Q: What surface of the target does this minibinder cover?

A: It lies across two helices and their adjoining loops on thiamine-phosphate synthase from Lactobacillaceae, where nonpolar side chains mix with polar and charged ones. All structures and binding changes here are computed predictions, not measurements.

Q: The target sequence is: MKFNKAILDMYLVAGTQNVHGNIDSFLSQLEAACRHGITAFQYREKGPSALSGTRKLEIGRLAHDITQKYHVPFIVDDDIELANQLNADGLHVGQNDTDISQVLQDAHNMFVGLSINTKDELHDAQKVSGIAYLGIGPIFSTQSKRDAAPAIGTQNLHQLSQATDLPTVAIGGINEHNVQSVRQAPVDGVAVISAIMNSSNVAATIYQLKGKSLL

The starting binder sequence is: VLSVEELKALLKRDPEAFLREWKKLRKEFKRRAAAAGEGSAEAKALRESQLELLDAYFDHINQ

Predicted structure:
Amino acid sequence: MKFNKAILDMYLVAGTQNVHGNIDSFLSQLEAACRHGITAFQYREKGPSALSGTRKLEIGRLAHDITQKYHVPFIVDDDIELANQLNADGLHVGQNDTDISQVLQDAHNMFVGLSINTKDELHDAQKVSGIAYLGIGPIFSTQSKRDAAPAIGTQNLHQLSQATDLPTVAIGGINEHNVQSVRQAPVDGVAVISAIMNSSNVAATIYQLKGKSLL
Amino acid sequence: VLSVEELKALLKRDPEAFLREWKKLRKEFKRRAAAAGEGSAEAKALRESQLELLDAYFDHINQ
């Protein structure tokens, strides 16, 4: 699937670790999210309790089958070999990964997203061509990623997003109660983990995360 | 389209106008870089100009 910035509007990031390793809950929540209007999904299995090896690949195939059913772009976190094995639409990488120029060269068949937190990281991203989008965050404090950088807040989000032509998605600690403040910045969308994966009403949560009112 | 030097002067005088004009310039530079080829000397020079303006902008807002 080709990159279009509209896929950033409601971006889900998740893996089995986000539902305490429960594979059935992961897949059922993912399917509910796809049915109710997420616009992109990133498969992220990271941390000491995350899947690895053959299990990561098997569950990734099931996740991709779901996203394909609903025409939702499938993005893989970090692992280019896994992204190729899963025939992913995109790859997303962070600041602790291989040089972005090398990643862009190796992943030429996929769109590539890059996480940034700071002005200096935005500056470095501007030195290369081929980055499809930037993930900017974490905006608020979050426990969904144990290795998350310090929260940058909405003022820094606004400043960073104003300074680039690259499509942008805000991430980190975003939920239905604070999303309105995030969407005041010139971003193309929001990305969440726990707000959707732990939701008891996925439809209402997604509606609110898209910036819509329940009345 | 304003030059890099004109934009730096505008940043000091009217930061909101700078942001509007800088956005226009980034779009123009992207178009020219694509037309010249992303590996070309022109595309490299255009990226260097954008990095210069980025540094100026963040220096300004960090005062």

How do they fit together?

A: The binder has 63 residues, so every residue numbered above 100 is the target's. Binder helix 3 spans the target helices carrying H123 and Q159, while helix 2 meets the stretch from Q162 to D165. This design is the current lead, and each mutant is built on and compared with whichever design leads at that point.

Q: What does L51->A do?

A: L51, in helix 3, rests against target H123 and Q126. Predicted affinity falls. The mutant has no reliable modelled pose, but alanine plausibly leaves a gap that the otherwise unchanged helix cannot close.

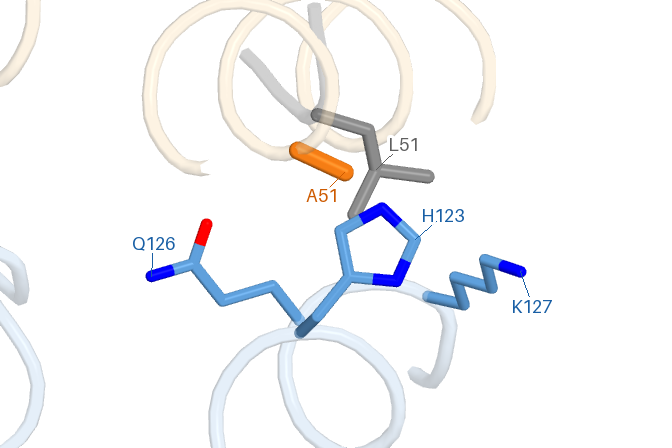
L51->A beside target H123, Q126 and K127, with the old side chain gray, the new one orange and target residues blue. In every panel, a dashed line is a polar contact in that particular model; the text goes by what most predictions agree on, which may be fewer bonds.

Q: And W22->F, in helix 2?

A: W22 lies against target A163. The substitution is predicted to impair binding. No trustworthy arrangement of the complex emerges, so it is only an inference that the smaller ring reaches A163 less well.

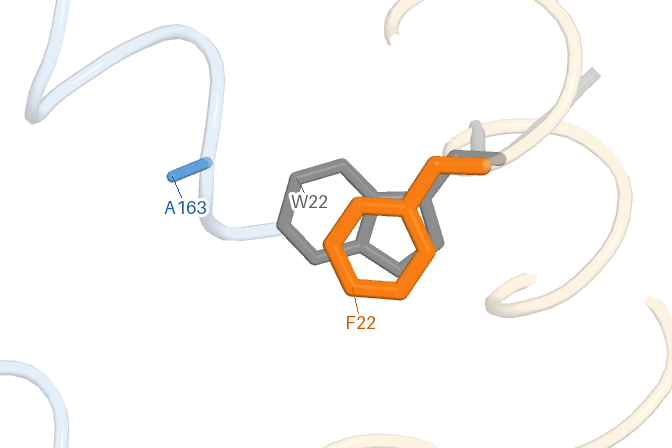
W22->F near target A163.

Q: What about its neighbor, with K23->Q?

A: K23 only grazes target D165. This mutant is a poorer predicted binder, and its placement is uncertain. Losing a positive charge near the aspartate may matter even without close contact.

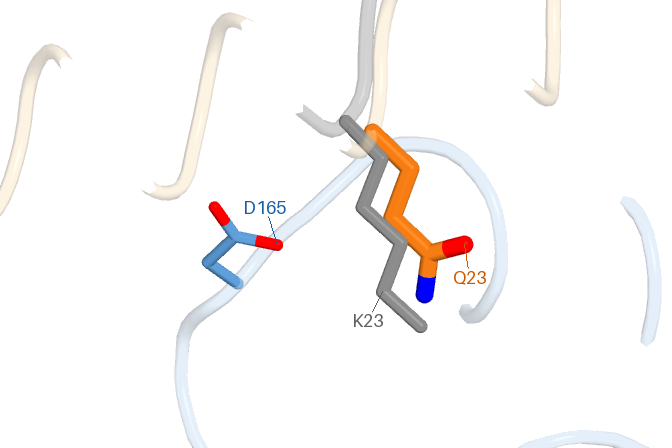
K23->Q near target D165.

Q: How does Q50->N fare?

A: Q50, in helix 3, has no lasting contact with the target. Predicted affinity rises, and this mutant becomes the current lead, carrying N50 forward. The shorter amide lightly brushes target Q126, though so faint a contact hardly explains the gain.

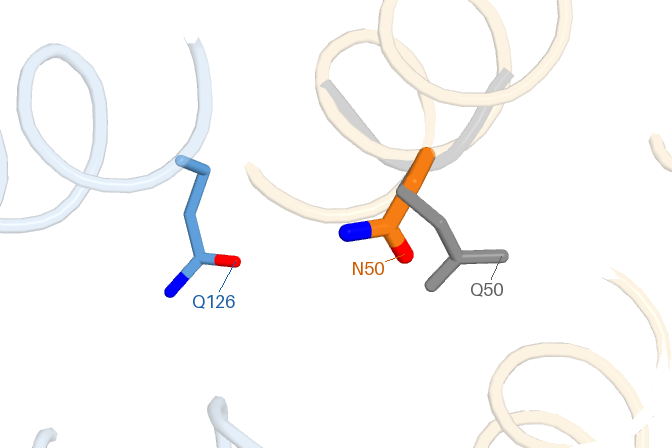
Q50->N near target Q126.

Q: What happens with L54->T?

A: L54 sits one turn along helix 3, against target L122 and H123. Predicted binding is weaker. Threonine contacts H123 and Q126 and hydrogen-bonds to Q126, but gives up L122, which binder F58 now touches. A polar hydroxyl is probably a poor exchange for nonpolar contact with that leucine.

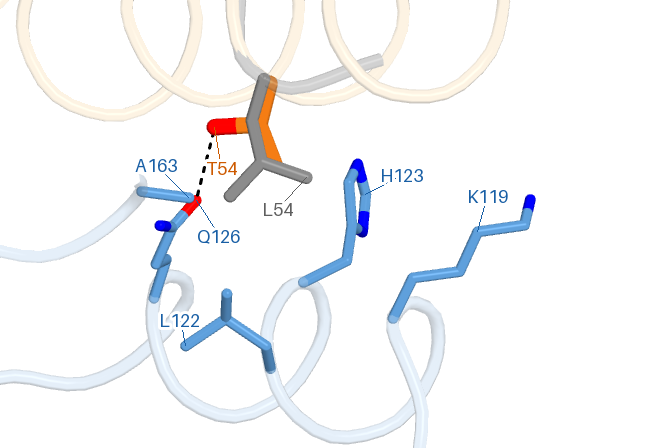
L54->T among target L122, H123 and Q126.

Q: Suppose A9->E accompanies L54->T?

A: A9, in helix 1, is off the interface, while L54 meets target L122 and H123. The pair is disfavored by the calculation. E9 makes no stable contact, and T54 and F58 rearrange just as before, so the threonine is the likely cause.

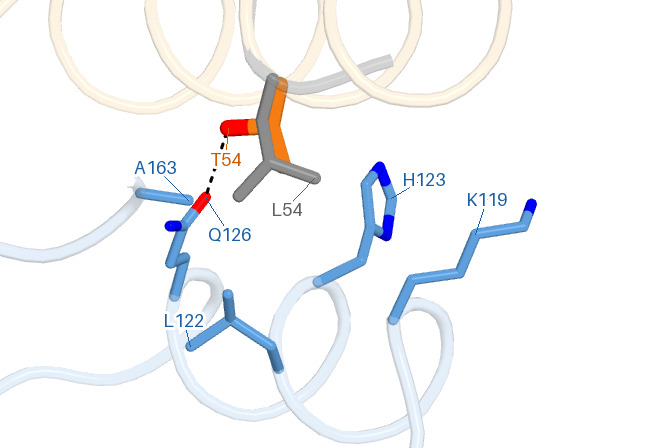
L54->T from the double mutant, with target L122, H123 and Q126.

Q: And A9->E alone?

A: A9 has no regular partner on the target. Predicted binding is essentially unchanged, and the substitution is not kept. Glutamate finds no partner either, which supports attributing the preceding loss to T54.

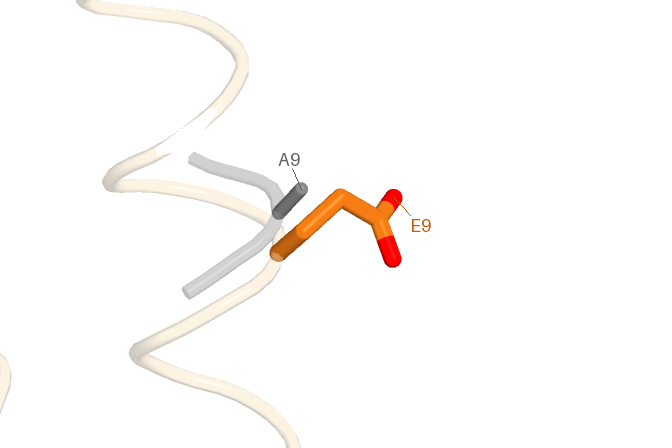
A9->E, with no target residue close enough to be drawn.

Q: What comes of E16->K with L51->A?

A: E16, in helix 2, does not engage the target, whereas L51 in the current lead covers H123, Q126 and K127. Predicted affinity falls sharply. K16 remains unengaged and A51 retains only H123. Binder N50 gains a hydrogen bond to Q126, while F58 loses A163. Reduced packing at position 51 seems the likelier cause, though this pair does not separate the effects.

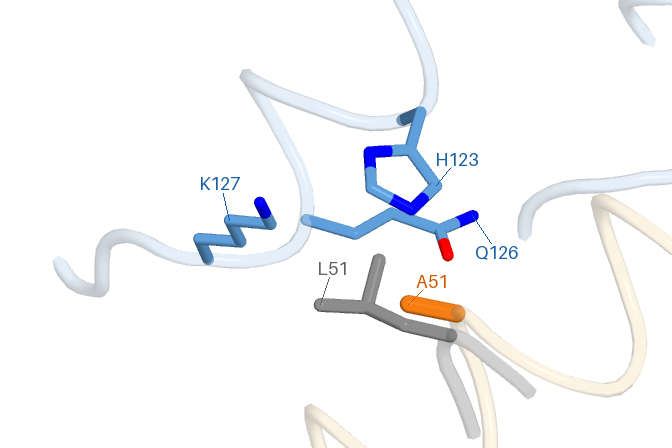
L51->A from the double mutant, with target H123, Q126 and K127.

Q: How about L19->I with F58->A?

A: L19, in helix 2, touches target Q162, and F58, in helix 3, nestles among K119, Q159, L160 and A163. Predicted binding is much weaker, with no dependable pose. Removing a ring that bridges both target helices could be costly, but the change at position 19 may contribute.

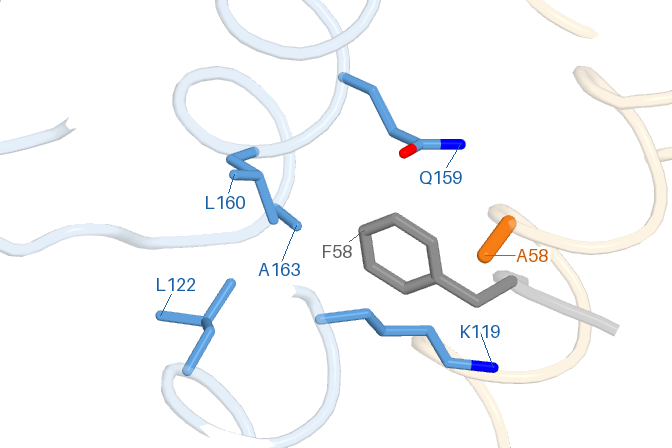
F58->A among target K119, Q159, L160 and A163.

Q: What does F58->Y give?

A: F58 reaches from target K119 across to Q159, L160 and A163. Tyrosine is predicted to impair binding. It keeps only K119, while binder D55 trades its hydrogen bond to H123 for a salt bridge with K119. The added hydroxyl may fit poorly between the helices and displace the ring.

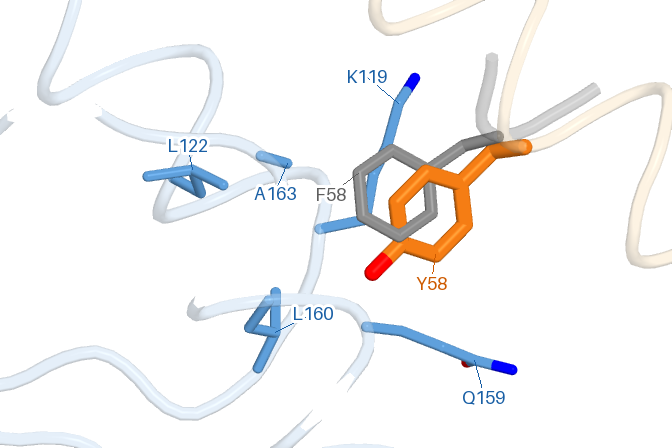
F58->Y among target K119, Q159, L160 and A163.

Q: And K23->S together with L51->D?

A: K23 skims target D165, and L51 lies over H123, Q126 and K127. The calculation strongly disfavors this mutant and cannot place it reliably. Aspartate puts a charge where leucine provides nonpolar packing, and serine removes a charge near D165; either could hurt.

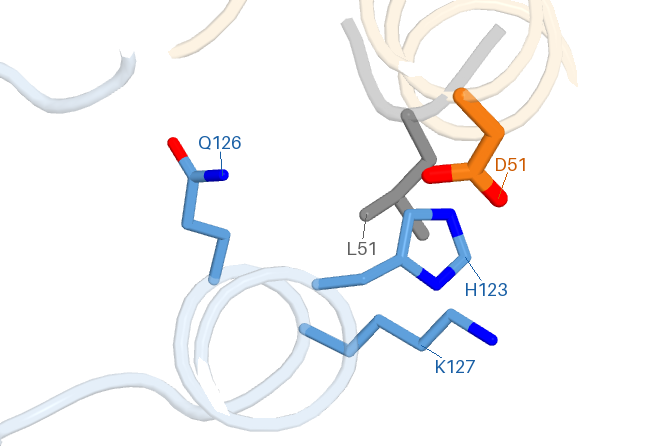
L51->D beside target H123, Q126 and K127.

Q: What does L51->A do alone, now that the current lead has N50?

A: Here L51 contacts target H123, Q126 and K127. The mutant is a far poorer predicted binder, again without a credible pose. Shortening this side chain alone probably leaves space unfilled, and the result shows that E16->K is not needed for a large loss.

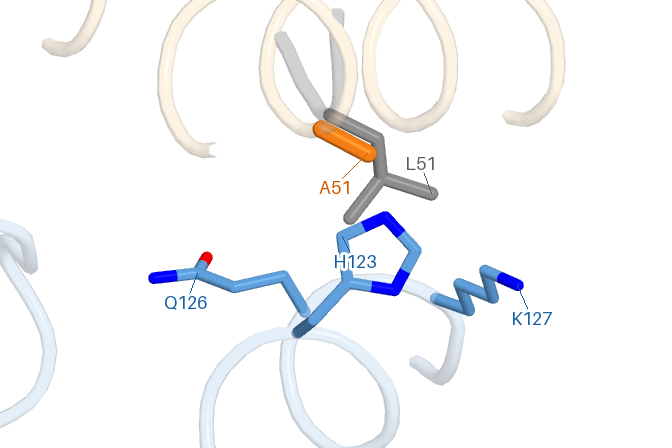
L51->A beside target H123, Q126 and K127.

Q: What about R26->W with F58->H?

A: R26, in helix 2, lies along target T164 and D165 and forms a salt bridge with D165. F58 contacts K119, Q159, L160 and A163. Predicted affinity falls steeply, and the new contacts are uncertain. Tryptophan cannot supply the salt bridge, and histidine is smaller and more polar than phenylalanine, so both are suspects.

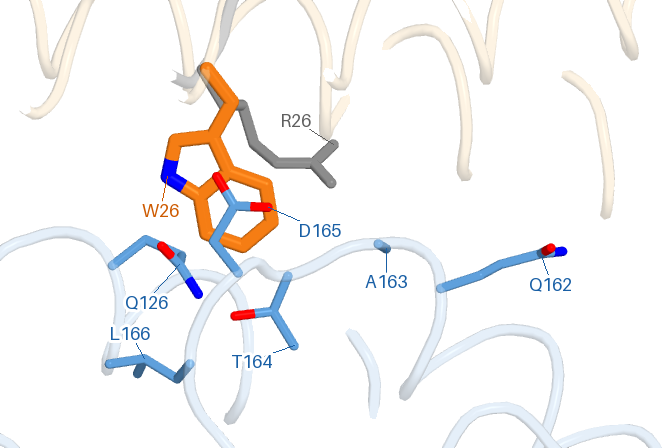
R26->W laid onto the earlier design's pose, near target Q162, A163, T164 and D165.

Q: How do L19->M and Y57->M fare together?

A: L19 leans on target Q162, while Y57, in helix 3, only brushes Q159, Q162 and A163. The pair is predicted to impair binding greatly, and no convincing complex results. Flexible methionines may support this edge less well, but their separate effects are unknown.

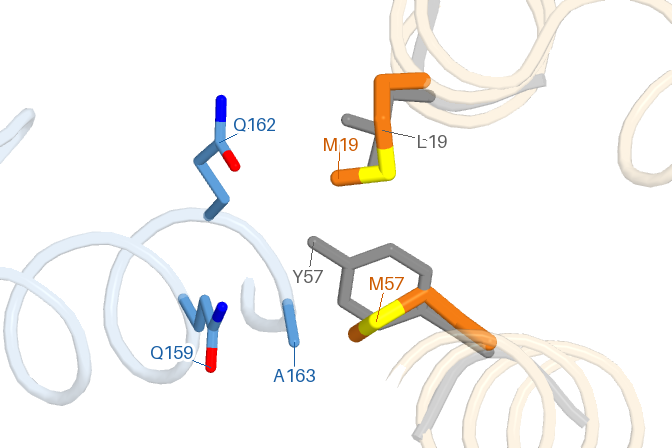
Y57->M and L19->M near target Q159, Q162 and A163.

Q: And W22->F combined with R47->W?

A: W22 meets target A163, and R47, in helix 3, skirts Q126 through S129. Predicted binding is far weaker. W47 settles against Q126 and K127, but F22 has no persistent contact. Binder N50 gains a hydrogen bond to Q126, and L54 and D55 engage K119, while packing is lost between R26 and D165, L51 and Q126, and L54 and L122. The binder appears to shift, with new contacts failing to make up for the old.

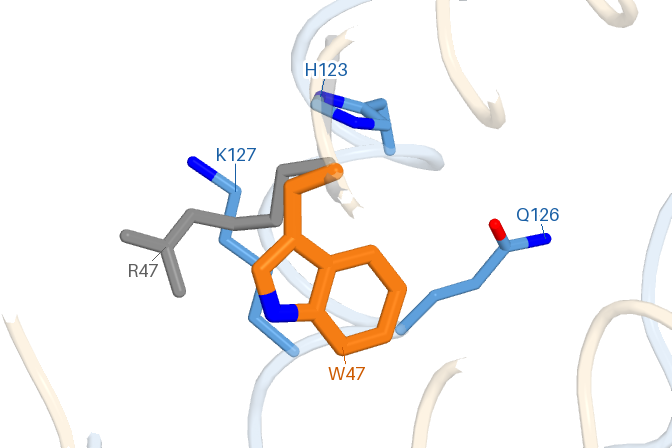
R47->W near target H123, Q126 and K127, with the old binder laid onto the new pose.

Q: What is the effect of D55->E?

A: D55, in helix 3, hydrogen-bonds to target H123. The substitution is disfavored by the calculation. Glutamate keeps that bond and adds packing against H123, and binder I61 reaches K119, but L54 loses L122 and F58 loses Q159. The extra length may nudge these neighbors out of position.

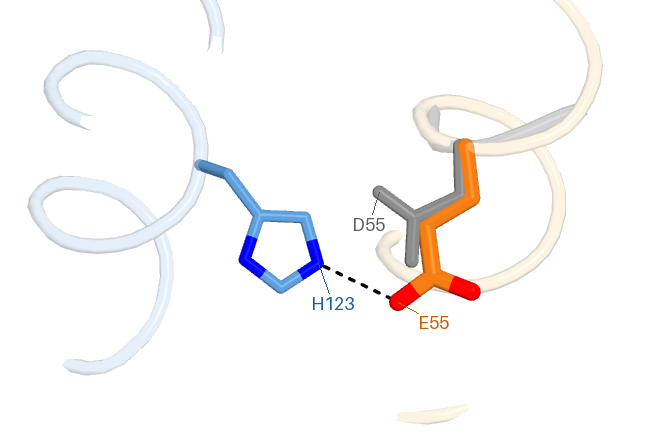
D55->E beside target H123.

Q: What about D55->T with F58->M?

A: D55 bonds to target H123, and F58 sits among K119, Q159, L160 and A163. Predicted affinity falls a long way, leaving the pose unresolved. Loss of the carboxylate, the aromatic ring or both could be responsible.

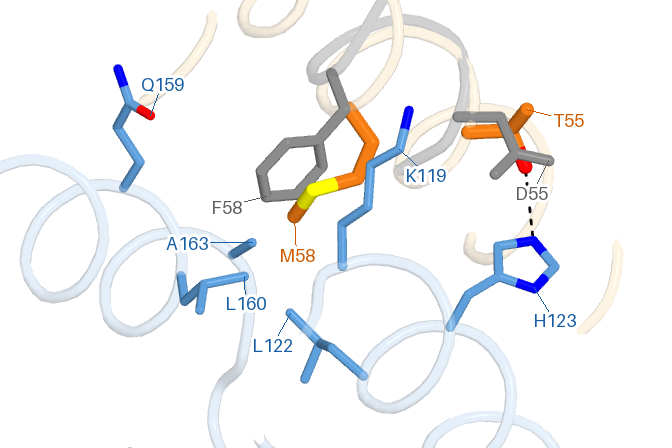
F58->M and D55->T near target K119, H123, Q159, L160 and A163.

Q: And L51->A with L54->V?

A: L51 covers target H123, Q126 and K127, and L54 rests on L122 and H123. Predicted binding is much stronger, and this mutant becomes the current lead. A51 contacts H123 and K127, while V54 keeps L122 and H123. Binder R47 now lies against K127 and V128 and hydrogen-bonds to the K127 backbone, although F58 loses A163.

Since L51->A alone is strongly disfavored, adding valine reverses its outcome. Shrinking both residues, a turn apart, may let the helix settle closer, whereas a remaining L54 would prop it away. Valine also has threonine's shape without the hydroxyl, which should suit L122. Its effect with L51 still present is unknown.

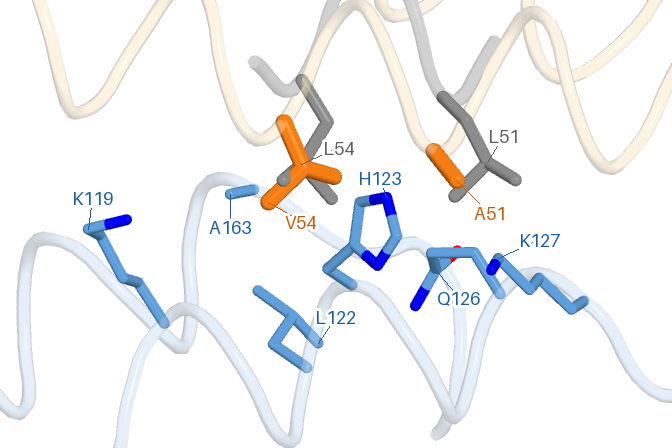
L54->V and L51->A near target L122, H123, Q126 and K127.

Q: Which design is best overall?

A: The one carrying Q50->N, L51->A and L54->V, a far better predicted binder than the start, with a confidently modelled interface. Its sequence is: VLSVEELKALLKRDPEAFLREWKKLRKEFKRRAAAAGEGSAEAKALRESNAELVDAYFDHINQ

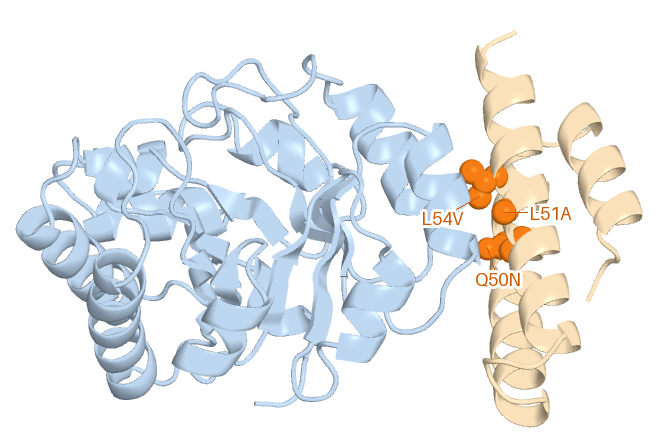
The whole final complex, with the target pale blue, the binder pale orange and side chains that differ from the start as orange spheres.

Q: What does this target want from a binder?

A: The predictions favor a compact nonpolar patch on helix 3, with A51 and V54 together against target L122, H123 and K127. Beside it, they favor phenylalanine at 58, spanning K119, Q159 and L160. On helix 2, they favor tryptophan at 22 over A163 and lysine at 23, while R26 supplies a salt bridge to D165.

Polar side chains line the rim. Asparagine is preferred to glutamine at 50 and hydrogen-bonds to Q126 in the final model. Aspartate is preferred to glutamate at 55, though it ends up packed against H123 and near the like charge of D120. R47 and E48 engage K127, Y57 bonds to Q162, E38 touches S129 and nonpolar I61 meets Q159, but no mutant isolates these contributions.

The predictions disfavor adding a hydroxyl at 54 or 58, shrinking the ring at 22, lengthening 55, and trimming 51 on its own. They favor choosing the side chains at 51 and 54 as a pair.